# Tuning a minibinder against a Streptomyces transcriptional regulator

The target is a winged helix-turn-helix transcriptional regulator from an unclassified Streptomyces, possibly one domain of it.

Target sequence: MPEEVEEARRQMCRVLTTISGRWKMEILRLLNERTHRFGEFRHEIPQVTQHMLTKQLRELESDGLMDRTVYAEVSPRVESTLTDKARSP

Starting binder: MSEEVKEFLKLLKGLINNPNSPKDLKILALVVYIEILAFFLFEDKQRKKGEKVFSEEQIKKMEEMIKKAEEELEKLENQ

Folding the sequences together gives this model.
């Protein structure tokens, strides 16, 4: 029972890693075409969950593949842009 | 959908519905369940008309399964 639970947990993490990679590829494809706001991602890929999208954007930024720009406004606007590192020759 | 994916979804539902499953395990299982279904729906939507894998009935059922799982996840996260 505890070992079965731990094996299931490992399998779940492996699946999430695989799905995350697939979402990252799609997010990078969209960014290669233009800058996106969070809502624009959700419009283009409405199937992705908000939690997953947030996580992937953070990871792409942390990996240097994406920049986030926050415009100081009454309703803050955040844009995501592909970095030069993410562009392929 | 492959038989392996179907069996894994059944395992996830079993963990979610087991009253003895720890809360963090139920949350993880719900997240994975939702993400698998969401990604399969996305991939099928990207397919050409002749390459679709899921019928409209299957898509509607998968969307309902996601909605129910999201509601359960919300309840657990607010405890």
């Amino acid at each position: 029972m505890p070992e079965e639970v731990e094996e299931a947990r490992r399998q779940m993490c492996r699946v999430l890693t695989t799905i995350s990679g697939r979402w990252k590829m799609e997010i990078l494809r969209l960014l290669n075409e233009r800058t996106h706001r969070f809502g624009e991602f959700r419009h283009e890929i409405p199937q992705v969950t908000q939690h997953m999208l947030t996580k992937q954007l953070r990871e792409l930024e942390s990996d240097g593949l994406m920049d986030r720009t926050v415009y100081a406004e009454v309703s803050p606007r955040v844009e995501s842009t592909l970095t030069d590192k993410a562009r392929s020759p | 959908m492959s038989e392996e994916v179907k069996e894994f979804l059944k395992l996830l539902k079993g963990l979610i519905n087991n009253p003895n499953s720890p809360k963090d395990l139920k949350i993880l299982a719900l997240v994975v369940y939702i993400e698998i279904l969401a990604f399969f729906l996305f991939e099928d939507k990207q397919r050409k008309k002749g390459e679709k894998v899921f019928s409209e009935e299957q898509i509607k059922k998968m969307e309902e399964m996601i909605k129910k799982a999201e509601e359960e996840l919300e309840k657990l996260e607010n405890q």

Every structure and binding outcome here is a computer prediction, and none is a measurement.

## 1. Positions 25 and 38

Would changing the binder's L to K at position 25 and A to S at position 38 hurt its grip?

Yes, predicted binding is far weaker, and the starting design remains the running best. In the binder's second helix, L25 rests against the target's V5 and R9, while A38 only grazes target Q47. The candidate has no reliable placement on the target, and this pair alone cannot show which change matters.

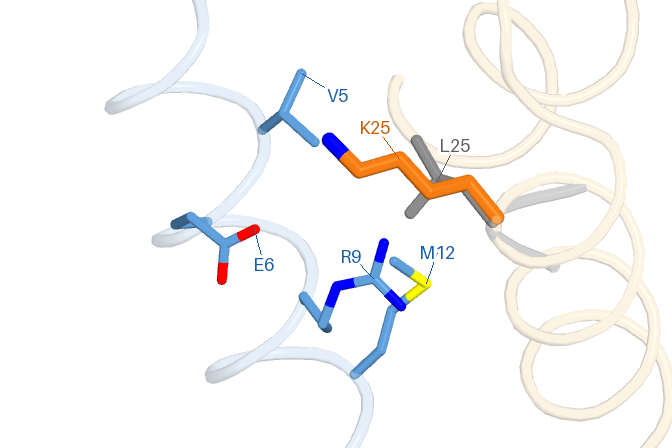
L to K at position 25, overlaid on the earlier pose near target V5, E6, R9 and M12, with the old side chain gray, the new one orange and target residues blue. Throughout, dashed lines are the polar contacts of just the one model drawn; the text goes by what most predictions agree on, which may be fewer bonds.

## 2. Position 25

Is L to K at position 25, on its own, a gain, a loss or neutral?

It is a large predicted loss, again without a dependable pose, so the lysine alone is enough to do the damage. It probably gives up leucine's nonpolar fit against target V5 while bringing a positive charge close to target R9.

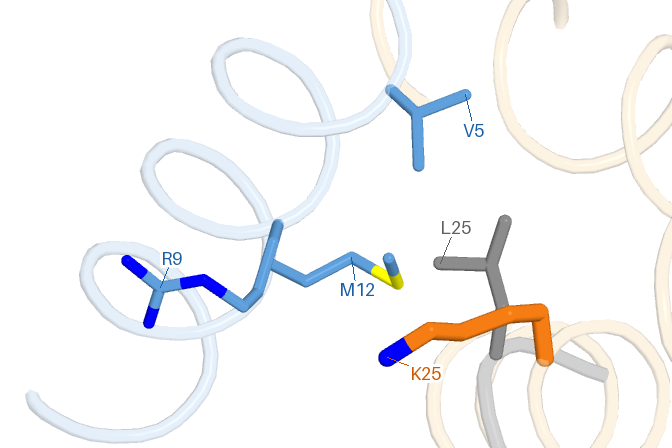
L to K at position 25, with target V5, R9 and M12.

## 3. Positions 8 and 11

Should I expect F to T at position 8 and L to F at position 11 to boost binding?

No, expect a steep decline. In the binder's first helix, F8 lies against the target's Q11, M12 and V15, whereas the small, polar T8 keeps no lasting contact. F11 reaches target A8, where L11 had no stable partner, and binder L15 now meets target M12. These additions may not make up for the lost nonpolar cover, though neither change is tested separately.

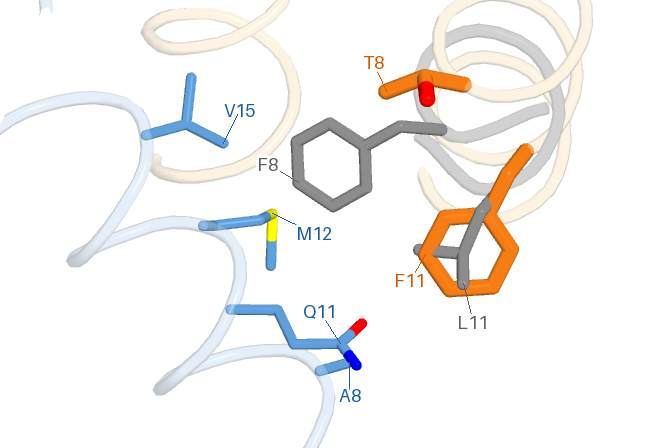
F to T at position 8 and L to F at position 11, with target A8, Q11, M12 and V15.

## 4. Position 32

Would V to I at position 32 loosen the binder's hold?

Yes, the model predicts a much weaker hold and cannot place the binder with confidence. V32, in the second helix, nestles among the target's M12, V15 and L16. Isoleucine is similarly greasy and only one carbon larger, which suggests there is little spare room here.

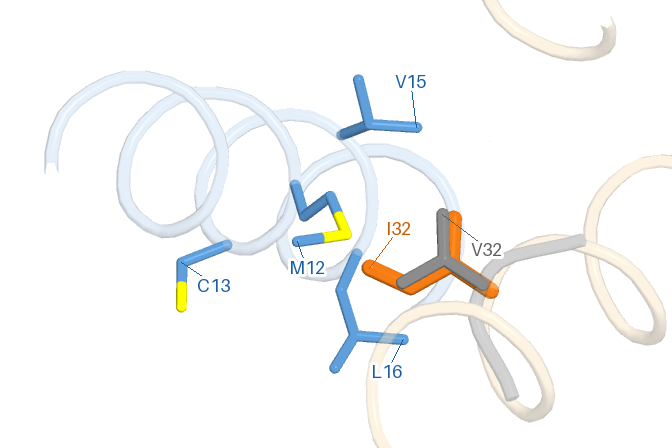
V to I at position 32, with target M12, C13, V15 and L16.

## 5. Position 42

Does F to Y at position 42 count as a gain, a loss or neutral?

It is about neutral in the prediction, so the starting design stays. Both rings, on the second helix, sit against the target's W23, E26, I45 and Q47. Tyrosine adds a hydrogen bond to E26, but that may only repay the cost of taking its hydroxyl out of water.

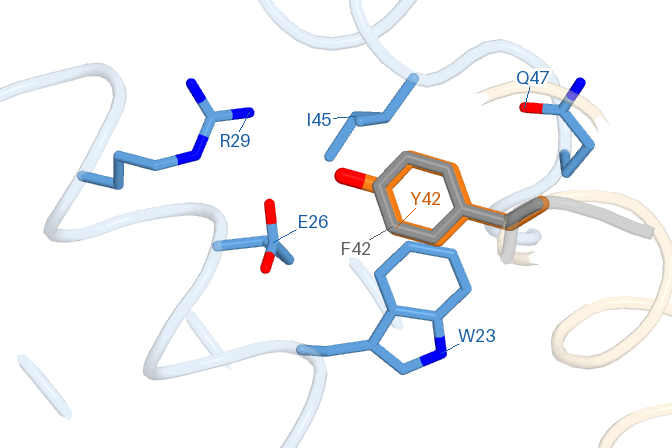
F to Y at position 42, with target W23, E26, R29, I45 and Q47.

## 6. Positions 8 and 35

Is a boost likely from F to E at position 8 with E to T at position 35?

No, computed binding falls sharply, and no trustworthy pose emerges. The binder's E35 stretches from the second helix along target L16, I19, T49 and M52, hydrogen-bonding to T49. Threonine may be too short to do the same, while E8 puts a charge where a ring covered target M12 and V15. Either could be responsible.

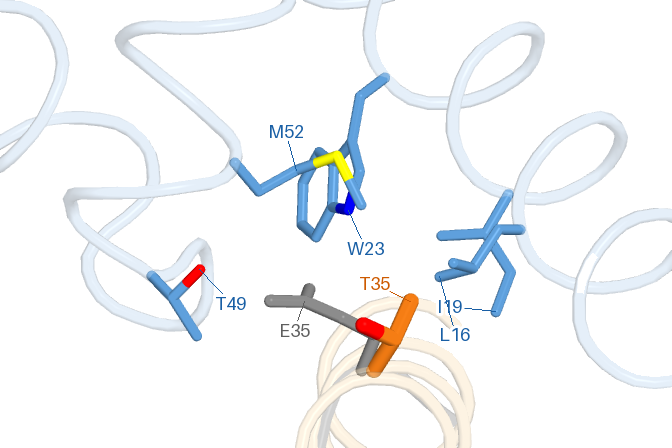
E to T at position 35, overlaid on the earlier pose near target L16, I19, W23, T49 and M52.

## 7. Positions 28 and 29

Would L to A at position 28 and A to M at position 29 weaken the grip?

Yes, severely, according to the model, which leaves the binder's placement uncertain. In the second helix, L28 leans on target M12 and A29 just brushes it. Shrinking the first could leave a hollow, and enlarging the second could crowd M12, but the effects cannot be separated.

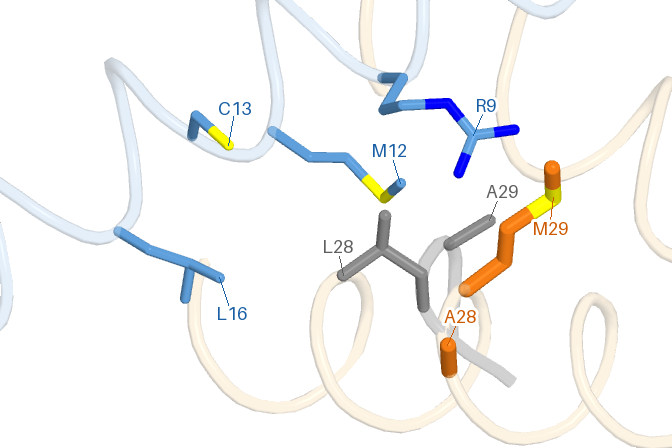
L to A at position 28 and A to M at position 29, with target R9, M12, C13 and L16.

## 8. Positions 24 and 32

Do D to L at position 24 and V to G at position 32 make a gain, a loss or no difference?

They make a heavy predicted loss, with no convincing bound arrangement. Leucine cannot form the salt bridge that binder D24 makes with target R9. Glycine removes the side chain that meets target M12, V15 and L16, and it tends to destabilize helices. Both are plausible causes.

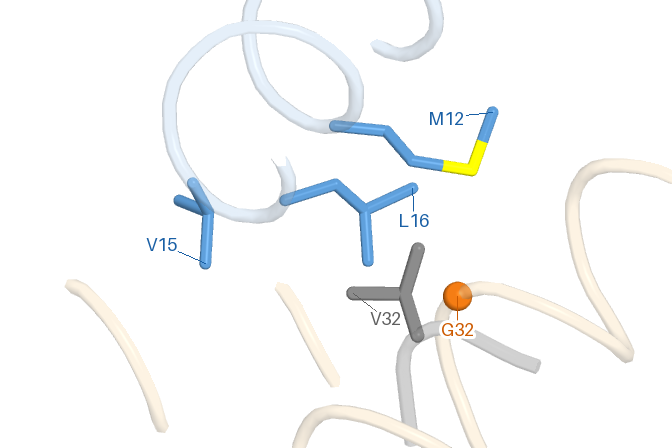
V to G at position 32, with target M12, V15 and L16.

## 9. Positions 35 and 41

Should I expect tighter binding from E to I at position 35 and L to M at position 41?

No, expect much weaker binding, with the pose in doubt. Isoleucine cannot supply the hydrogen bond from binder E35 to target T49, while binder L41 only skims target Q47. That makes position 35 the likelier cause, although neither candidate that replaces E35 does so in isolation.

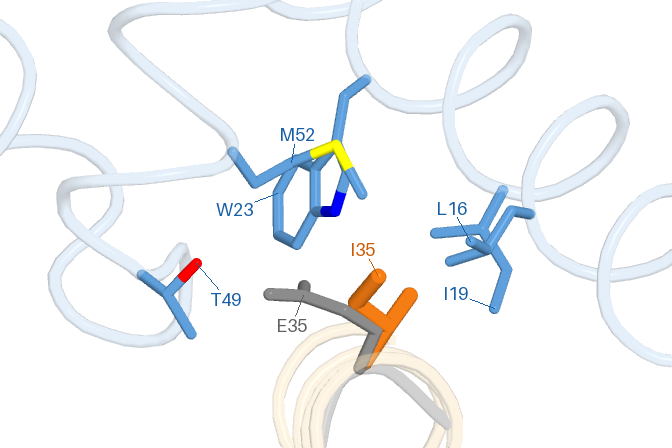
E to I at position 35, overlaid on the earlier pose near target L16, I19, W23, T49 and M52.

## 10. Position 34

Would I to L at position 34 hurt the binder's grip?

Yes, predicted binding weakens, so the change is dropped. Either residue, on the second helix, makes only glancing contact with target T49. The contacts do not explain the decline.

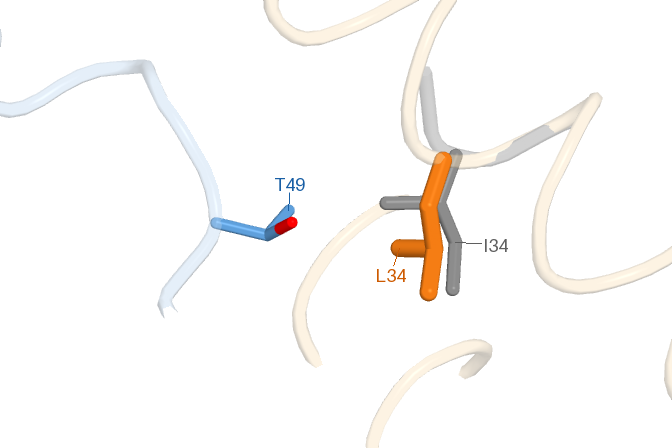
I to L at position 34, with target T49.

## 11. Positions 24 and 42

Is D to E at position 24 with F to L at position 42 a gain, a loss or neutral?

It is a major computed loss, and the binder finds no reliable pose. Glutamate keeps the charge of binder D24, but its extra length could upset the pairing with target R9. Leucine lacks the broad ring that binder F42 lays against target W23 and I45. Their separate costs are unknown.

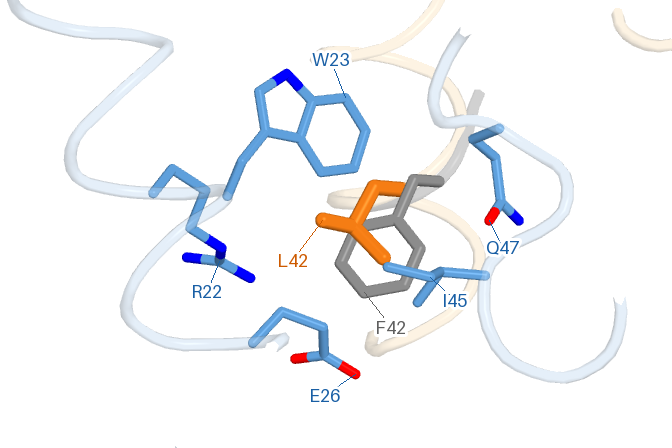
F to L at position 42, with target R22, W23, E26, I45 and Q47.

## 12. Position 28

Should I expect L to F at position 28 to boost binding?

Yes, a boost is predicted, and this candidate becomes the running best. L28 reaches only target M12, while F28 spreads across M12, C13 and L16. The larger ring seems to fill a nonpolar patch that leucine leaves partly open, outweighing the contact that binder V32 loses with target V15.

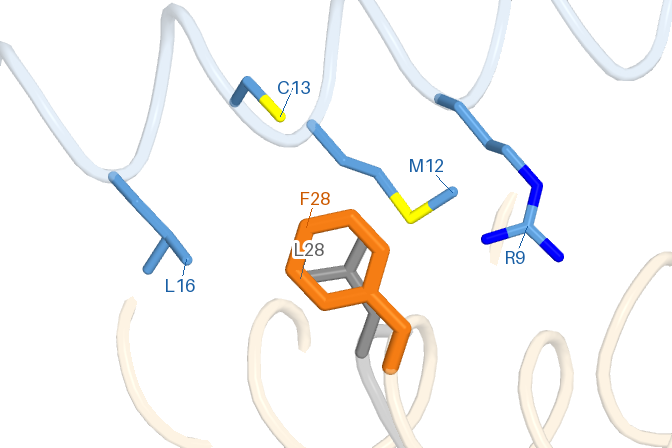
L to F at position 28, with target R9, M12, C13 and L16.

## 13. Positions 8 and 39

Would F to L at position 8 and F to M at position 39 loosen the hold?

No, they are predicted to improve it, and both join F28 in the running best. Binder L8 keeps contact with target V15 but gives up Q11 and M12. In the second helix, M39 meets the same target residues as F39 does: I19, R22 and W23. The contacts alone do not reveal which change helps.

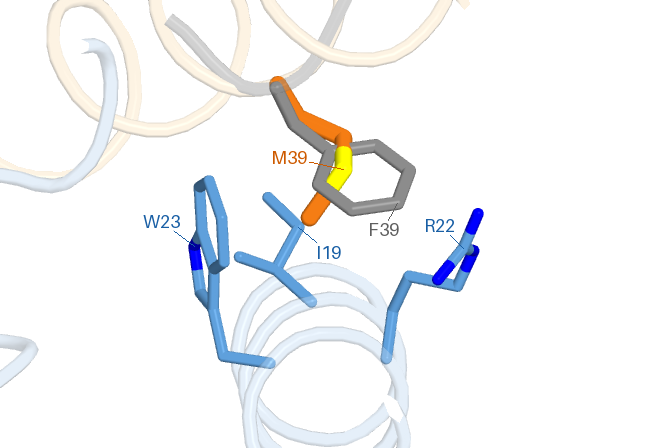
F to M at position 39, with target I19, R22 and W23.

## 14. Position 39

Is M to F at position 39, restoring the ring, a gain, a loss or neutral?

It is a predicted loss, so M39 stays. This isolates methionine as a contributor to the previous gain. The target partners remain I19, R22 and W23, so the difference may lie in shape, with a flexible chain settling among them more comfortably than a rigid ring.

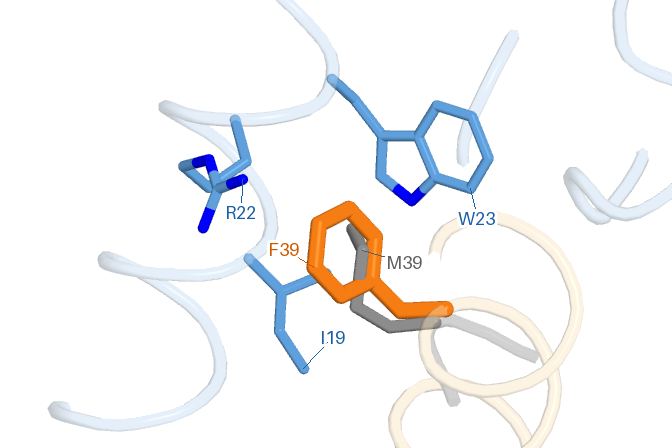
M to F at position 39, with target I19, R22 and W23.

## 15. Position 8

Is stronger binding likely from L to F at position 8?

No, expect little change, and the running best keeps L8. The ring regains target Q11 and M12 alongside V15 without a predicted benefit. Either large nonpolar residue appears adequate, which points to M39 as the main source of the gain in candidate 13.

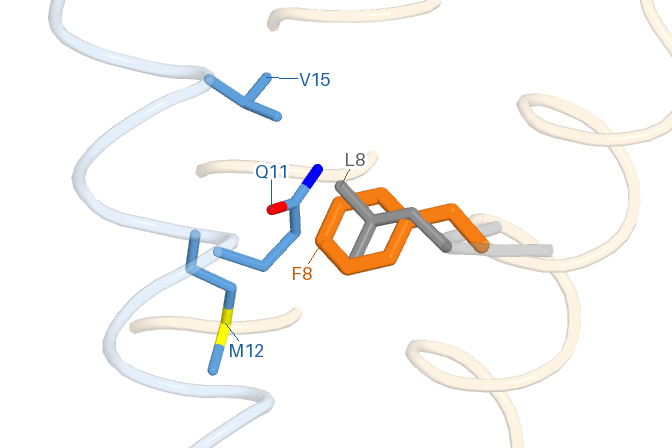
L to F at position 8, with target Q11, M12 and V15.

## 16. Positions 38 and 40

Would A to S at position 38 and F to L at position 40 hurt the grip?

Yes, modelled binding weakens, and neither is kept. Binder A38 grazes target Q47, S38 grazes both Q47 and T49, and neither residue at position 40 holds a lasting target contact. The interface offers no clear explanation, though these second-helix changes might disturb the binder's own fold.

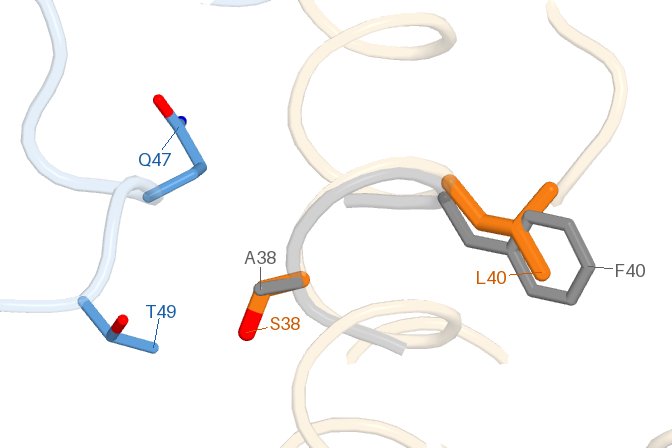
A to S at position 38 and F to L at position 40, with target Q47 and T49.

## 17. Position 42

On the current running best, is F to Y at position 42 a gain, a loss or neutral?

It is a predicted loss, so F42 stays. As in candidate 5, tyrosine keeps target W23, E26, I45 and Q47 and adds a hydrogen bond to E26. That bond brings no net benefit in either setting, and the contacts do not show why the change is costly only here.

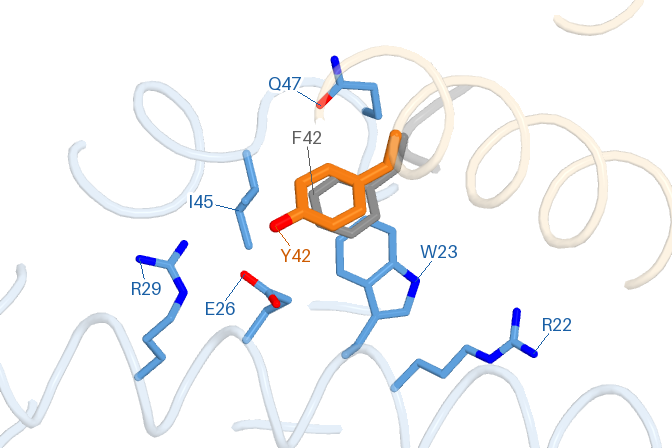
F to Y at position 42, with target R22, W23, E26, R29, I45 and Q47.

## What the target wants from a binder

The best design is candidate 13, carrying L8, F28 and M39. It has a confidently modelled interface and far better predicted binding than the start.

Final binder: MSEEVKELLKLLKGLINNPNSPKDLKIFALVVYIEILAMFLFEDKQRKKGEKVFSEEQIKKMEEMIKKAEEELEKLENQ

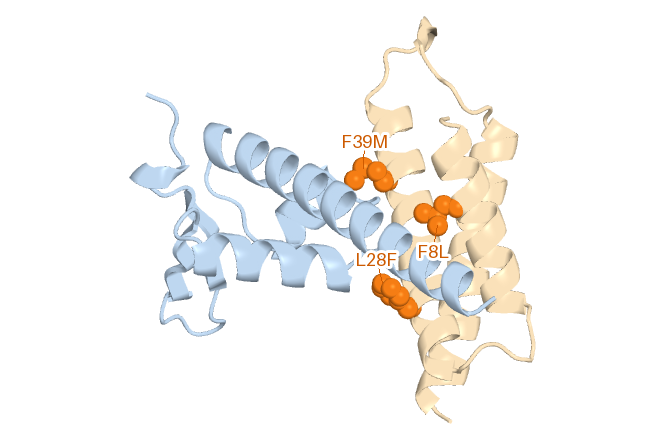
The final complex, with the target pale blue, the binder pale orange and the side chains that differ from the start as orange spheres.

The predictions favor a largely nonpolar face on the binder's second helix, with each side chain sized to its site. That means leucine at 25 against target V5 and R9, phenylalanine at 28 over M12, C13 and L16, and valine at 32 beside M12 and L16. Further along, methionine at 39 suits target I19, R22 and W23, and phenylalanine at 42 suits the site around W23 and I45. In the first helix, either leucine or phenylalanine at 8 covers target V15.

The modelled interface also keeps binder E35 hydrogen-bonded to target T49, E43 in a salt bridge with target R22, L12 against target M12 and I36 against target V15. None of these is tested on its own.

The predictions argue against lysine at binder position 25, isoleucine at 32, leucine at 34, phenylalanine at 39 and tyrosine at 42. Replacing D24 or E35, or making position 8 polar, also looks risky, though that evidence comes only from paired changes.